# Side-chain replacements in an antibody Fv against a Rieske domain-containing protein

The target is a Rieske domain-containing protein from Thermodesulfobacteriota.

Target sequence: MPKNIKQKKQKKRKNPDLNRRRLLGGSGKGIWYLALLGIFYPLLRFVNFAIPKKPRKVRVETDIPPGGFYIGADFVVFANAKKVWAVSRTCTHLGCKLAYNETKRELICPCHHSIFSKAGKRLAGPAKLDLPRYKVNKTANKPGYVVII

Starting Fv, with VH and VL each numbered sequentially: VH: EVQLQESGPSLVKPSQTLSLTCSVTGDSITKWSWSWIRKFPGNKLEYMGYILGKGHTFYHPSLKSRISITRDTSKNQYYLQLNSVTTEDTATYYCAREPLDYWGQGTSVTVSS VL: DIVLTQSPATLSVTPGDSVSLSCRASQSIANSLHWYQQKSHESPRLLIKYASTRLSGIPSRFSGSGSGTDFTLSINSVETEDFGMYFCQQVALLPSTFGGGTKLEIK

Modelled complex:
């Protein structure tokens, strides 16, 4: 009976060494399997990236006046006269939590000092990607918002 | 192991410039962010500002007109200048590495005539 | 600026007692709060980062809890080396700010 079945998933198959003798000996099955891997591996990676994650909703139980902000665990919510939006507080460099500089209206990573705008745009420092932006819906008939991550 | 040591005058006259040095050993200042914090009589701590090893600075808004934080990477040192001091600047001054896990021993500065 | 209010200002206890120190923020800072210990004639020492993460080398009798605006540092069975000042610091909004401190002293 098979007992130690779990192990293969843990090892990334960087070098799936199919039986090389069959491959080199001109085995049509070995060449066929390698061709299928070459075609399907990119497709599998694309499908995996295309699978949508279930959105998570986080309540913010206070209203934010124009020019104001709210600091959450994973995001900052900003407001102006026209809209309310949120950006991630997780630095895109190494994942440190960003602090907000209200005077400069910038998010600043304390670890290596990447700098981002209130819109999440990367402005300076070692980070290479913008911050994720999150949709913010006003709650009906009560204070606050729902942030959709 | 990272060590920080403050140095500078212990007495400064009002209206003069306070100048302090932080000497860092055990790591390069270019890799981290470096701050100045002061502790007033009565145990009130104030975060004064920081400098990145690459030179970008942040200053507490109440000090912005009087403070300068600079560095010298060849000496592995960074510096505090506080202009136009008053007796209200009397404090113990600390240098520290962000996220404030390593601190210098502190240097006591009195501003007095 | 975010104001951090620490209470009580002074705790007088006997070694072996368990205590809780409070830090309250003037607005939500999520979990972006650190705790420091400062003994007489020493520099501050970081104990707890991000409300609840104890640094390596800090005794397990220290723990932190809370989020949003209300935070607690707990010391289970105070030891003689624990007496001194305790400060909280918020790191969510520049400028970073500190609480006024709680003095833990021997009864």
């Amino acid at each position: 009976m098979p007992k130690n079945i779990k192990q293969k998933k843990q090892k990334k198959r960087k070098n799936p060494d199919l039986n090389r003798r069959r491959l080199l000996g001109g085995s049509g099955k070995g060449i066929w399997y390698l061709a299928l891997l070459g075609i399907f591996y990119p497709l599998l990676r694309f499908v995996n990236f295309a699978i949508p994650k279930k959105p998570r909703k986080v309540r913010v139980e206070t209203d934010i006046p124009p020019g104001g902000f709210y600091i959450g665990a994973d995001f900052v919510v900003f407001a102006n006269a026209k809209k309310v939006w949120a950006v991630s507080r997780t630095c895109t460099h190494l994942g440190c939590k960003l602090a907000y500089n209200e005077t400069k209206r910038e998010l600043i990573c304390p670890c290596h000092h990447s700098i981002f705008s209130k819109a999440g745009k990367r402005l300076a420092g070692p980070a290479k990607l913008d911050l994720p932006r999150y949709k913010v819906n006003k709650t009906a008939n009560k204070p606050g918002y729902v942030v959709i991550i | 192991e990272v060590q920080l040591q403050e140095s500078g005058p212990s007495l400064v006259k009002p209206s003069q410039t306070l100048s302090l040095t932080c000497s860092v050993t055990g790591d390069s200042i270019t890799k981290w962010s470096w701050s100045w914090i002061r502790k007033f009589p009565g145990n009130k701590l104030e975060y004064m500002g920081y400098i990145l090893g690459k030179g970008h600075t942040f200053y507490h808004p109440s000090l912005k007109s009087r403070i300068s934080i600079t560095r010298d990477t060849s000496k592995n040192q960074y510096y505090l200048q506080l202009n136009s001091v008053t007796t209200e600047d009397t404090a113990t001054y600390y240098c520290a590495r962000e996220p404030l896990d390593y601190w210098g021993q502190g240097t006591s500065v009195t501003v007095s005539s | 600026d975010i104001v951090l209010t620490q209470s009580p200002a002074t705790l007088s206890v006997t070694p072996g007692d368990s205590v809780s120190l409070s830090c309250r923020a003037s607005q939500s800072i999520a979990n972006s709060l650190h705790w420091y210990q400062q003994k007489s004639h020493e520099s501050p020492r970081l104990l707890i980062k991000y409300a609840s993460t104890r640094l390596s080398g800090i005794p397990s009798r220290f723990s932190g809890s809370g989020s949003g605006t209300d935070f607690t540092l707990s010391i289970n069975s105070v030891e003689t080396e624990d007496f001194g000042m305790y400060f909280c610091q918020q790191v969510a909004l520049l400028p970073s700010t500190f609480g006024g401190g709680t003095k833990l002293e021997i009864k």

All structures and outcomes are inferred from computational predictions rather than measured.

## Trial 1

VH T to W at position 57, with VL L to I at position 93 and L to Y at position 94, counts as a predicted loss for binding. VH W57 gains a backbone hydrogen bond with target K104, and VL Y94 reaches target I108. However, both VL positions stop packing against target Y100, and VL S28 leaves target Y70, which may outweigh the gains.

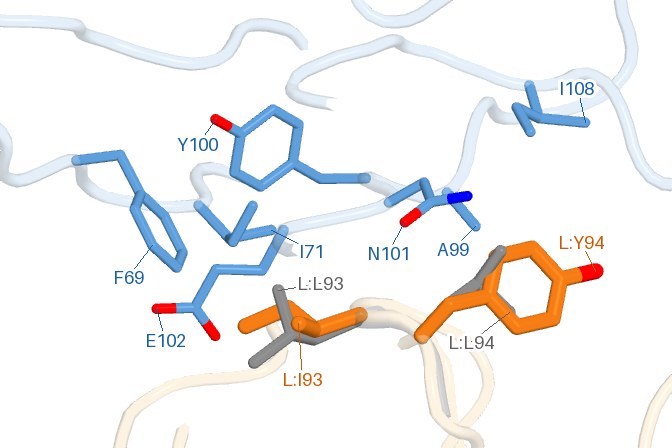
VL L to I at position 93 and L to Y at position 94 near target F69, I71 and Y100, with old side chains gray, new ones orange and target residues blue. In every panel, a dashed line is a polar contact in that particular model; the discussion ignores those that don't recur across predictions.

## Trial 2

VH Y to R at position 50 leaves predicted affinity about as it is, and is not kept. Tyrosine rests against target H113, whereas arginine only grazes target I108 and P110, suggesting that the ring contact is dispensable.

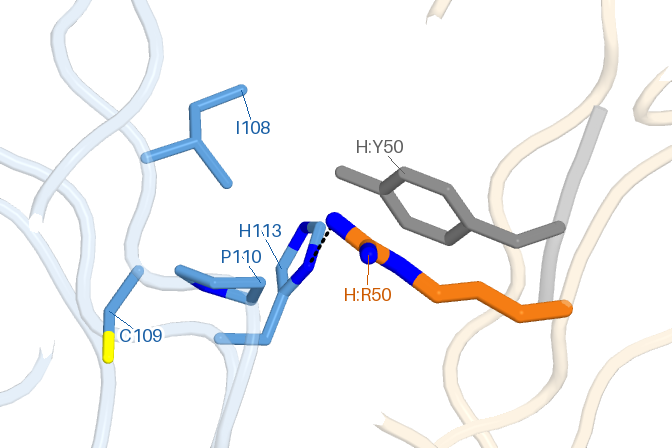
VH Y to R at position 50 near target I108, P110 and H113.

## Trial 3

VL S to K at position 32, placed in the working design, shifts modelled binding very unfavorably. Serine hydrogen-bonds to target R89, while the lysine variant cannot be placed reliably. A long cationic side chain near target R89 and K97 could cause crowding and repulsion.

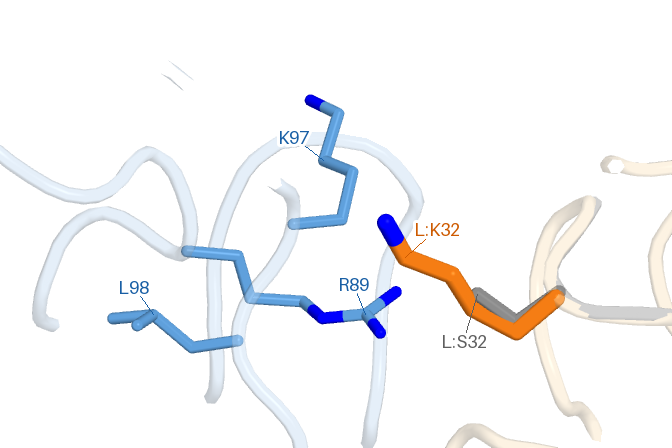
VL S to K at position 32, overlaid on the earlier pose, near target R89 and K97.

## Trial 4

VL S to H at position 32 rates as a large predicted loss. No dependable binding geometry emerges, but the ring may be too bulky to reproduce serine's hydrogen bond with target R89.

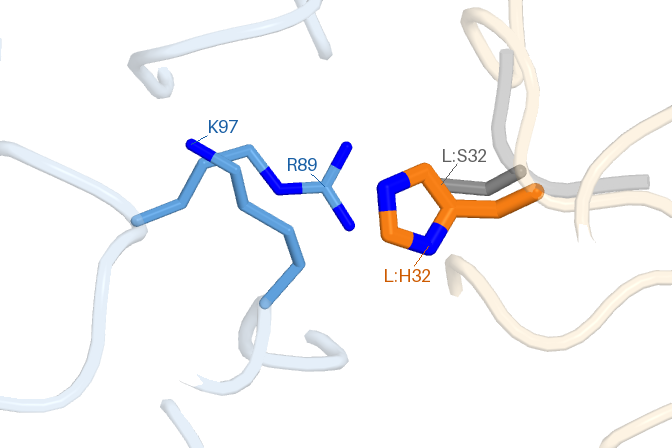
VL S to H at position 32 near target R89 and K97.

## Trial 5

VL A to Y at position 92 greatly weakens predicted affinity. Alanine lies against target I71 and forms a main-chain hydrogen bond with target Y100. The variant's placement is uncertain, though a large ring plausibly obstructs this close backbone approach.

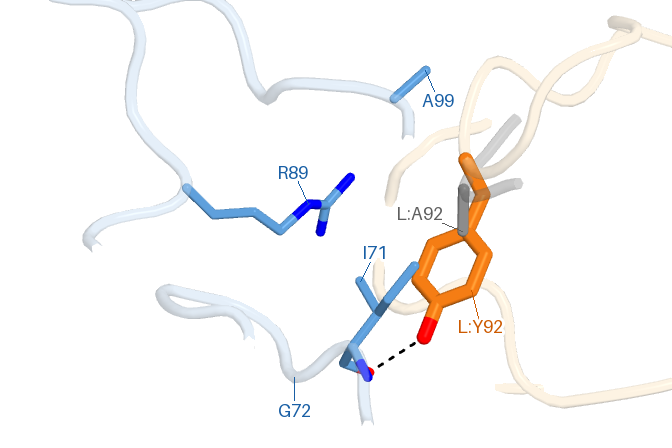
VL A to Y at position 92 near target I71, R89 and A99.

## Trial 6

In the working design, VL S to V at position 32 shifts computed binding unfavorably. Lacking a hydroxyl, valine loses the hydrogen bond to target R89 and merely brushes it, a likely cause of the decline. VL S28 also loses contact with target Y70.

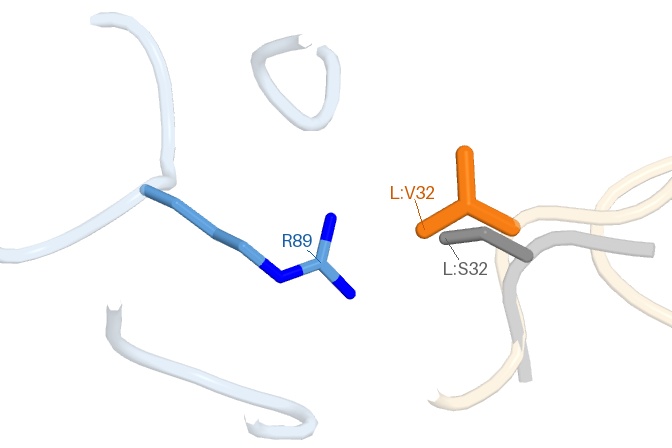
VL S to V at position 32 beside target R89.

## Trial 7

VH S to T at position 33, with VL A to S at position 30 and S to A at position 32, is a major predicted setback. Previously, VH S33 skims target P110 and H113, VL A30 meets target G72 and A73, and VL S32 bonds to target R89. The new arrangement is unresolved, so losing that bond is only one possible cause.

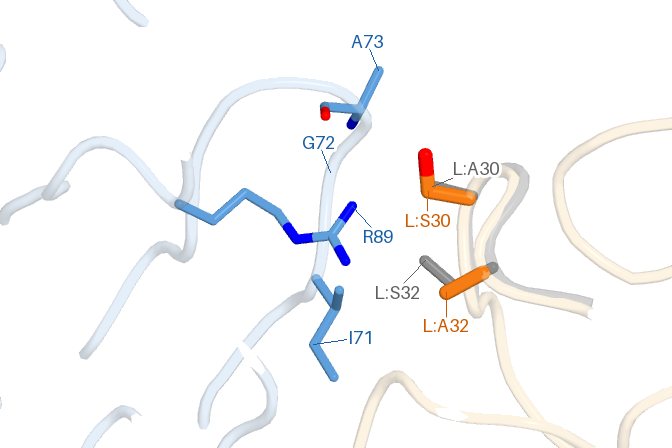
VL A to S at position 30 and S to A at position 32 near target G72, A73 and R89.

## Trial 8

VH K to R at position 31, with VL S to I at position 32 and L to M at position 94, weakens predicted affinity. VH position 31 remains marginal to target H112, which VH W32 now contacts. VL M94 adds target I108, and VL I32 rests against target R89 and K97. This packing apparently cannot offset losing the hydrogen bond to target R89 and VL S28's contact with target Y70.

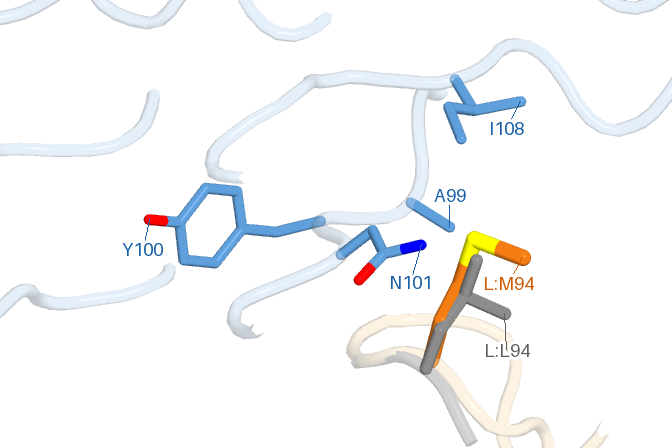
VL L to M at position 94 near target Y100, N101 and I108.

## Trial 9

Introducing VH F to L at position 58, with VL L to S at position 93 and L to T at position 94, shifts modelled binding sharply downward. VH F58 only grazes target N101, but the two VL leucines cover target F69, I71 and A99 through N101. Small polar residues probably sacrifice this nonpolar packing, although the variant yields no reliable structure of the complex.

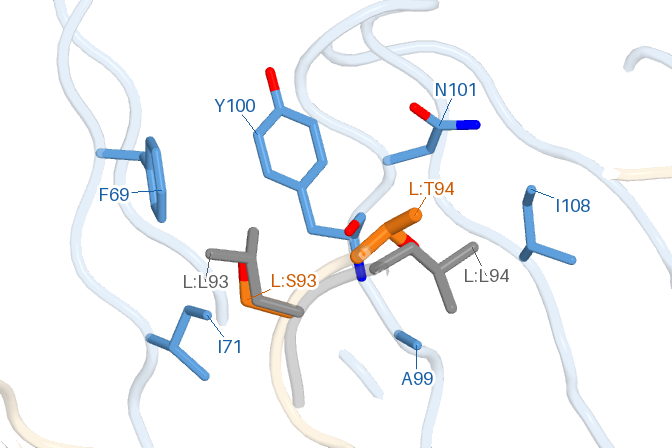
VL L to S at position 93 and L to T at position 94, overlaid on the earlier pose, near target F69, I71 and Y100.

## Trial 10

VH Y to Q at position 50, with VL A to N at position 30 and A to F at position 92, amounts to a large predicted loss. The original residues contact target H113, the G72–A73 loop and I71, respectively; the new contacts cannot be assigned. An aromatic at VL position 92 is again suspect, though not isolated here.

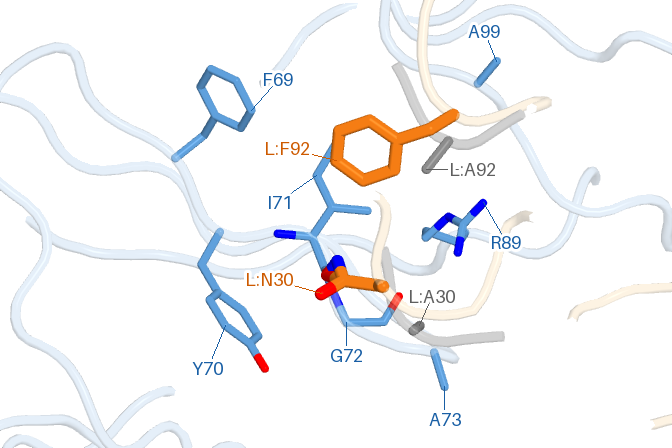
VL A to N at position 30 and A to F at position 92 near target I71, G72 and A73.

## Trial 11

In VH, W to R at position 32, H to S at position 56 and F to L at position 58 together improve predicted affinity and enter the working design. The first two positions make no stable target contact before or after. VH L58 lightly touches target K104 and I108 as well as N101, which phenylalanine already grazes. These faint contacts do not explain the gain.

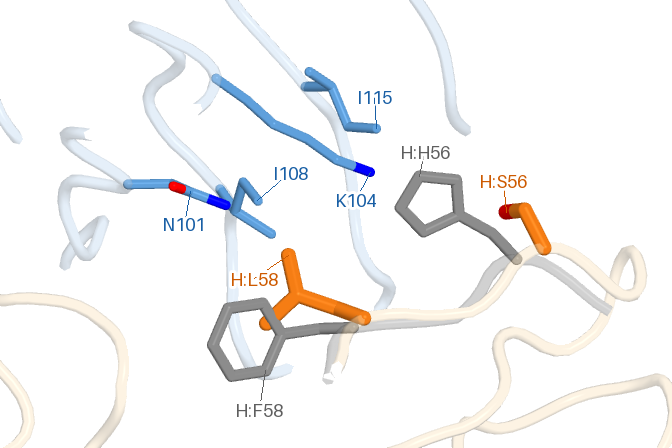
VH H to S at position 56 and F to L at position 58 near target N101, K104 and I108.

## Trial 12

Adding VH S to Q at position 33, with VL S to Y at position 28 and L to I at position 93, shifts computed binding unfavorably. VH position 33 still hydrogen-bonds to target H113, now through backbone, as does VH R32. VL Y28 adds a hydrogen bond to target Y70 and packing with target I71. The cost may lie with VL I93 losing target Y100 and VL A92 losing target I71.

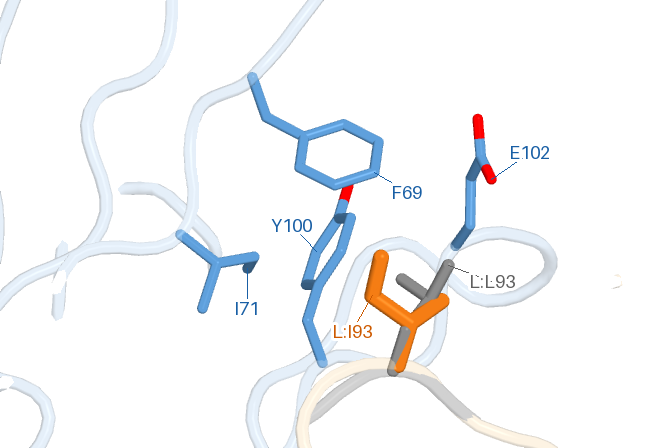
VL L to I at position 93 near target F69, I71 and Y100.

## Trial 13

VH Y to T at position 50 rates as roughly neutral for predicted binding and is not kept. Threonine gives up the contact with target H113 without forming another, again implying that the ring contributes little.

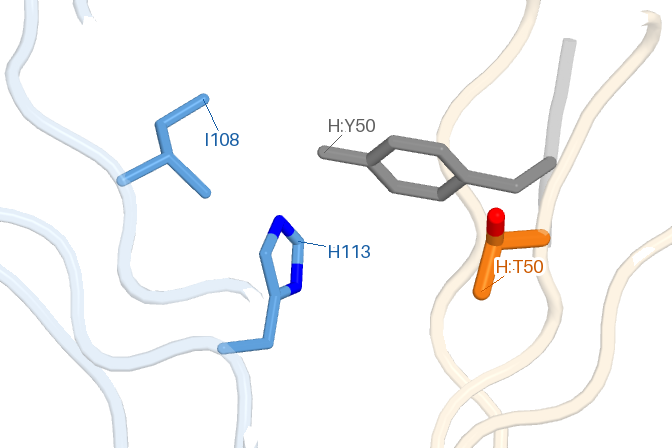
VH Y to T at position 50 near target I108 and H113.

## Trial 14

VH L to R at position 52, with VL A to V at position 30 and Y to Q at position 50, greatly weakens predicted affinity. Arginine exchanges leucine's packing against target H113 for glancing contacts, while VL Q50 retains target K97. VL V30 gains target I71 as VL A92 loses it, hinting at crowding, but the individual effects cannot be separated.

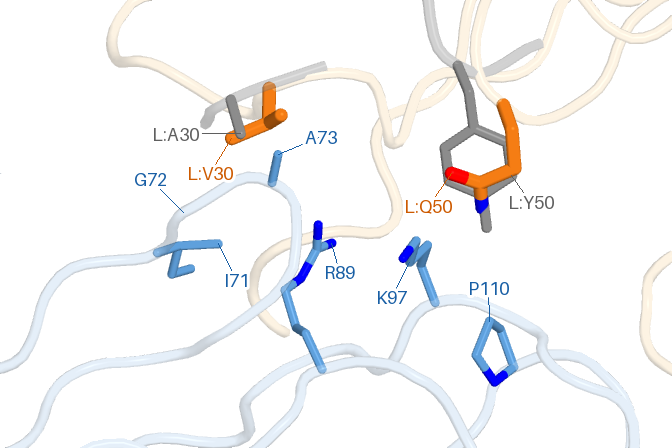
VL A to V at position 30 and Y to Q at position 50 near target I71, A73 and K97.

## Trial 15

VL L to V at position 93, placed in the working design, shifts modelled binding favorably and is kept. Valine holds target F69 and I71 but releases target Y100. Elsewhere, VH L52, S56 and L58 gain packing with target H112, H113 and I108, respectively, while VH S33 loses its bond to target H113 and VL Y50 leaves target K97. The shorter hydrophobic side chain may let the Fv settle more snugly.

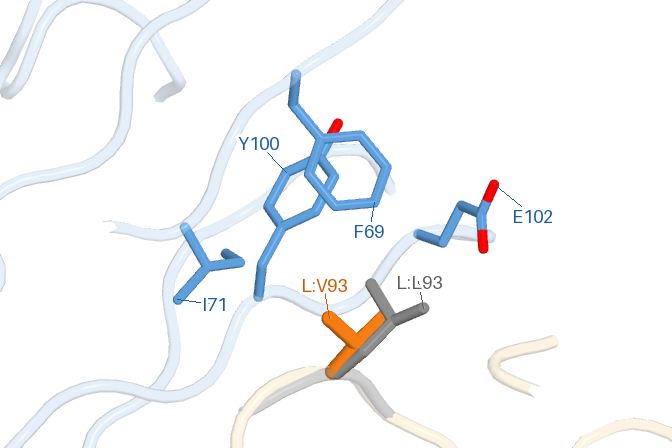
VL L to V at position 93 near target F69, I71 and Y100.

## Trial 16

VH S to I at position 33 and S to V at position 56, with VL S to Y at position 32, count as a large predicted loss. VH I33 firms up contact with target P110, and VH V56 retains target H113. VL Y32 keeps a hydrogen bond to target R89 and adds one to the target A73 backbone. Yet VH L52 and L58 lose target H112 and I108, suggesting that added bulk disturbs the overall fit.

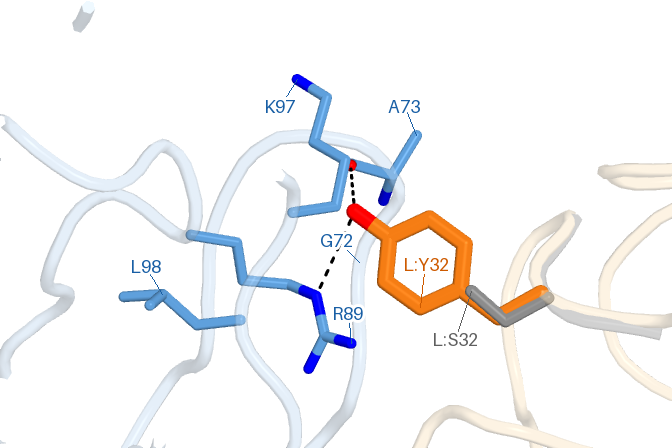
VL S to Y at position 32 near target A73, R89 and K97.

## Trial 17

VH L to F at position 58, with VL V to T at position 93 and L to V at position 94, weakens predicted affinity. VL T93 keeps target F69 and I71 but brings a hydroxyl to their nonpolar surface, and VL V94 loses target A99. VH F58, Y50 and L52 lose target I108, H113 and H112, respectively, so the penalty may be spread across both chains.

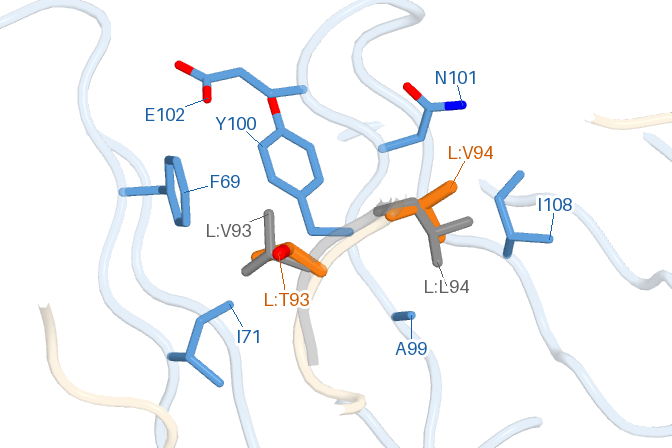
VL V to T at position 93 and L to V at position 94 near target F69, I71 and A99.

## Final design and target preferences

The best design combines the replacements of trials 11 and 15. Its interface is confidently modelled, and its predicted binding is far better than that of the starting Fv.

Final sequence: VH: EVQLQESGPSLVKPSQTLSLTCSVTGDSITKRSWSWIRKFPGNKLEYMGYILGKGSTLYHPSLKSRISITRDTSKNQYYLQLNSVTTEDTATYYCAREPLDYWGQGTSVTVSS VL: DIVLTQSPATLSVTPGDSVSLSCRASQSIANSLHWYQQKSHESPRLLIKYASTRLSGIPSRFSGSGSGTDFTLSINSVETEDFGMYFCQQVAVLPSTFGGGTKLEIK

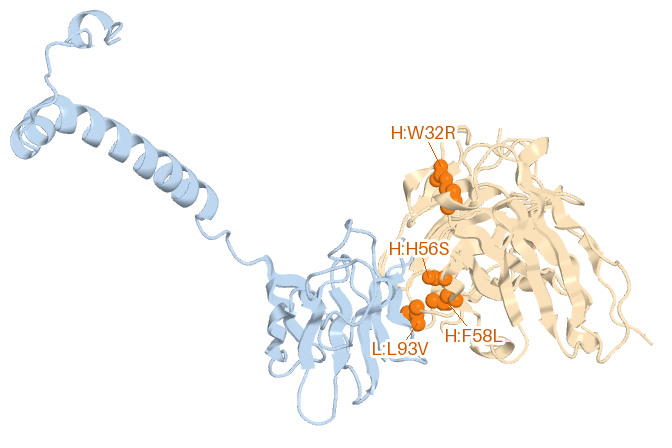
The final complex, with the target pale blue, the binder pale orange and side chains that differ from the start as orange spheres.

The predictions favor an interface anchored by VL A92 and L94, whose backbones hydrogen-bond to target Y100. They favor alanine at VL position 92 over aromatics, a compact hydrophobic valine at VL position 93 against target F69 and I71, and leucine at VL position 94 over target A99 and N101. At VL position 32, a small serine bonded to target R89 outperforms every variant tried. Alanine appears to suit VL position 30 beside target G72 and A73, though it is only changed in combinations.

In VH, the predictions favor leucine at position 52 against target H112 and H113, and R32, S56 and L58 as a group, while position 50 tolerates arginine or threonine. They disfavor bulk, positive charge or loss of the hydroxyl at VL position 32, and probably small polar residues at VL positions 93 and 94. Extra contacts gained at the expense of the VL anchors bring no predicted benefit.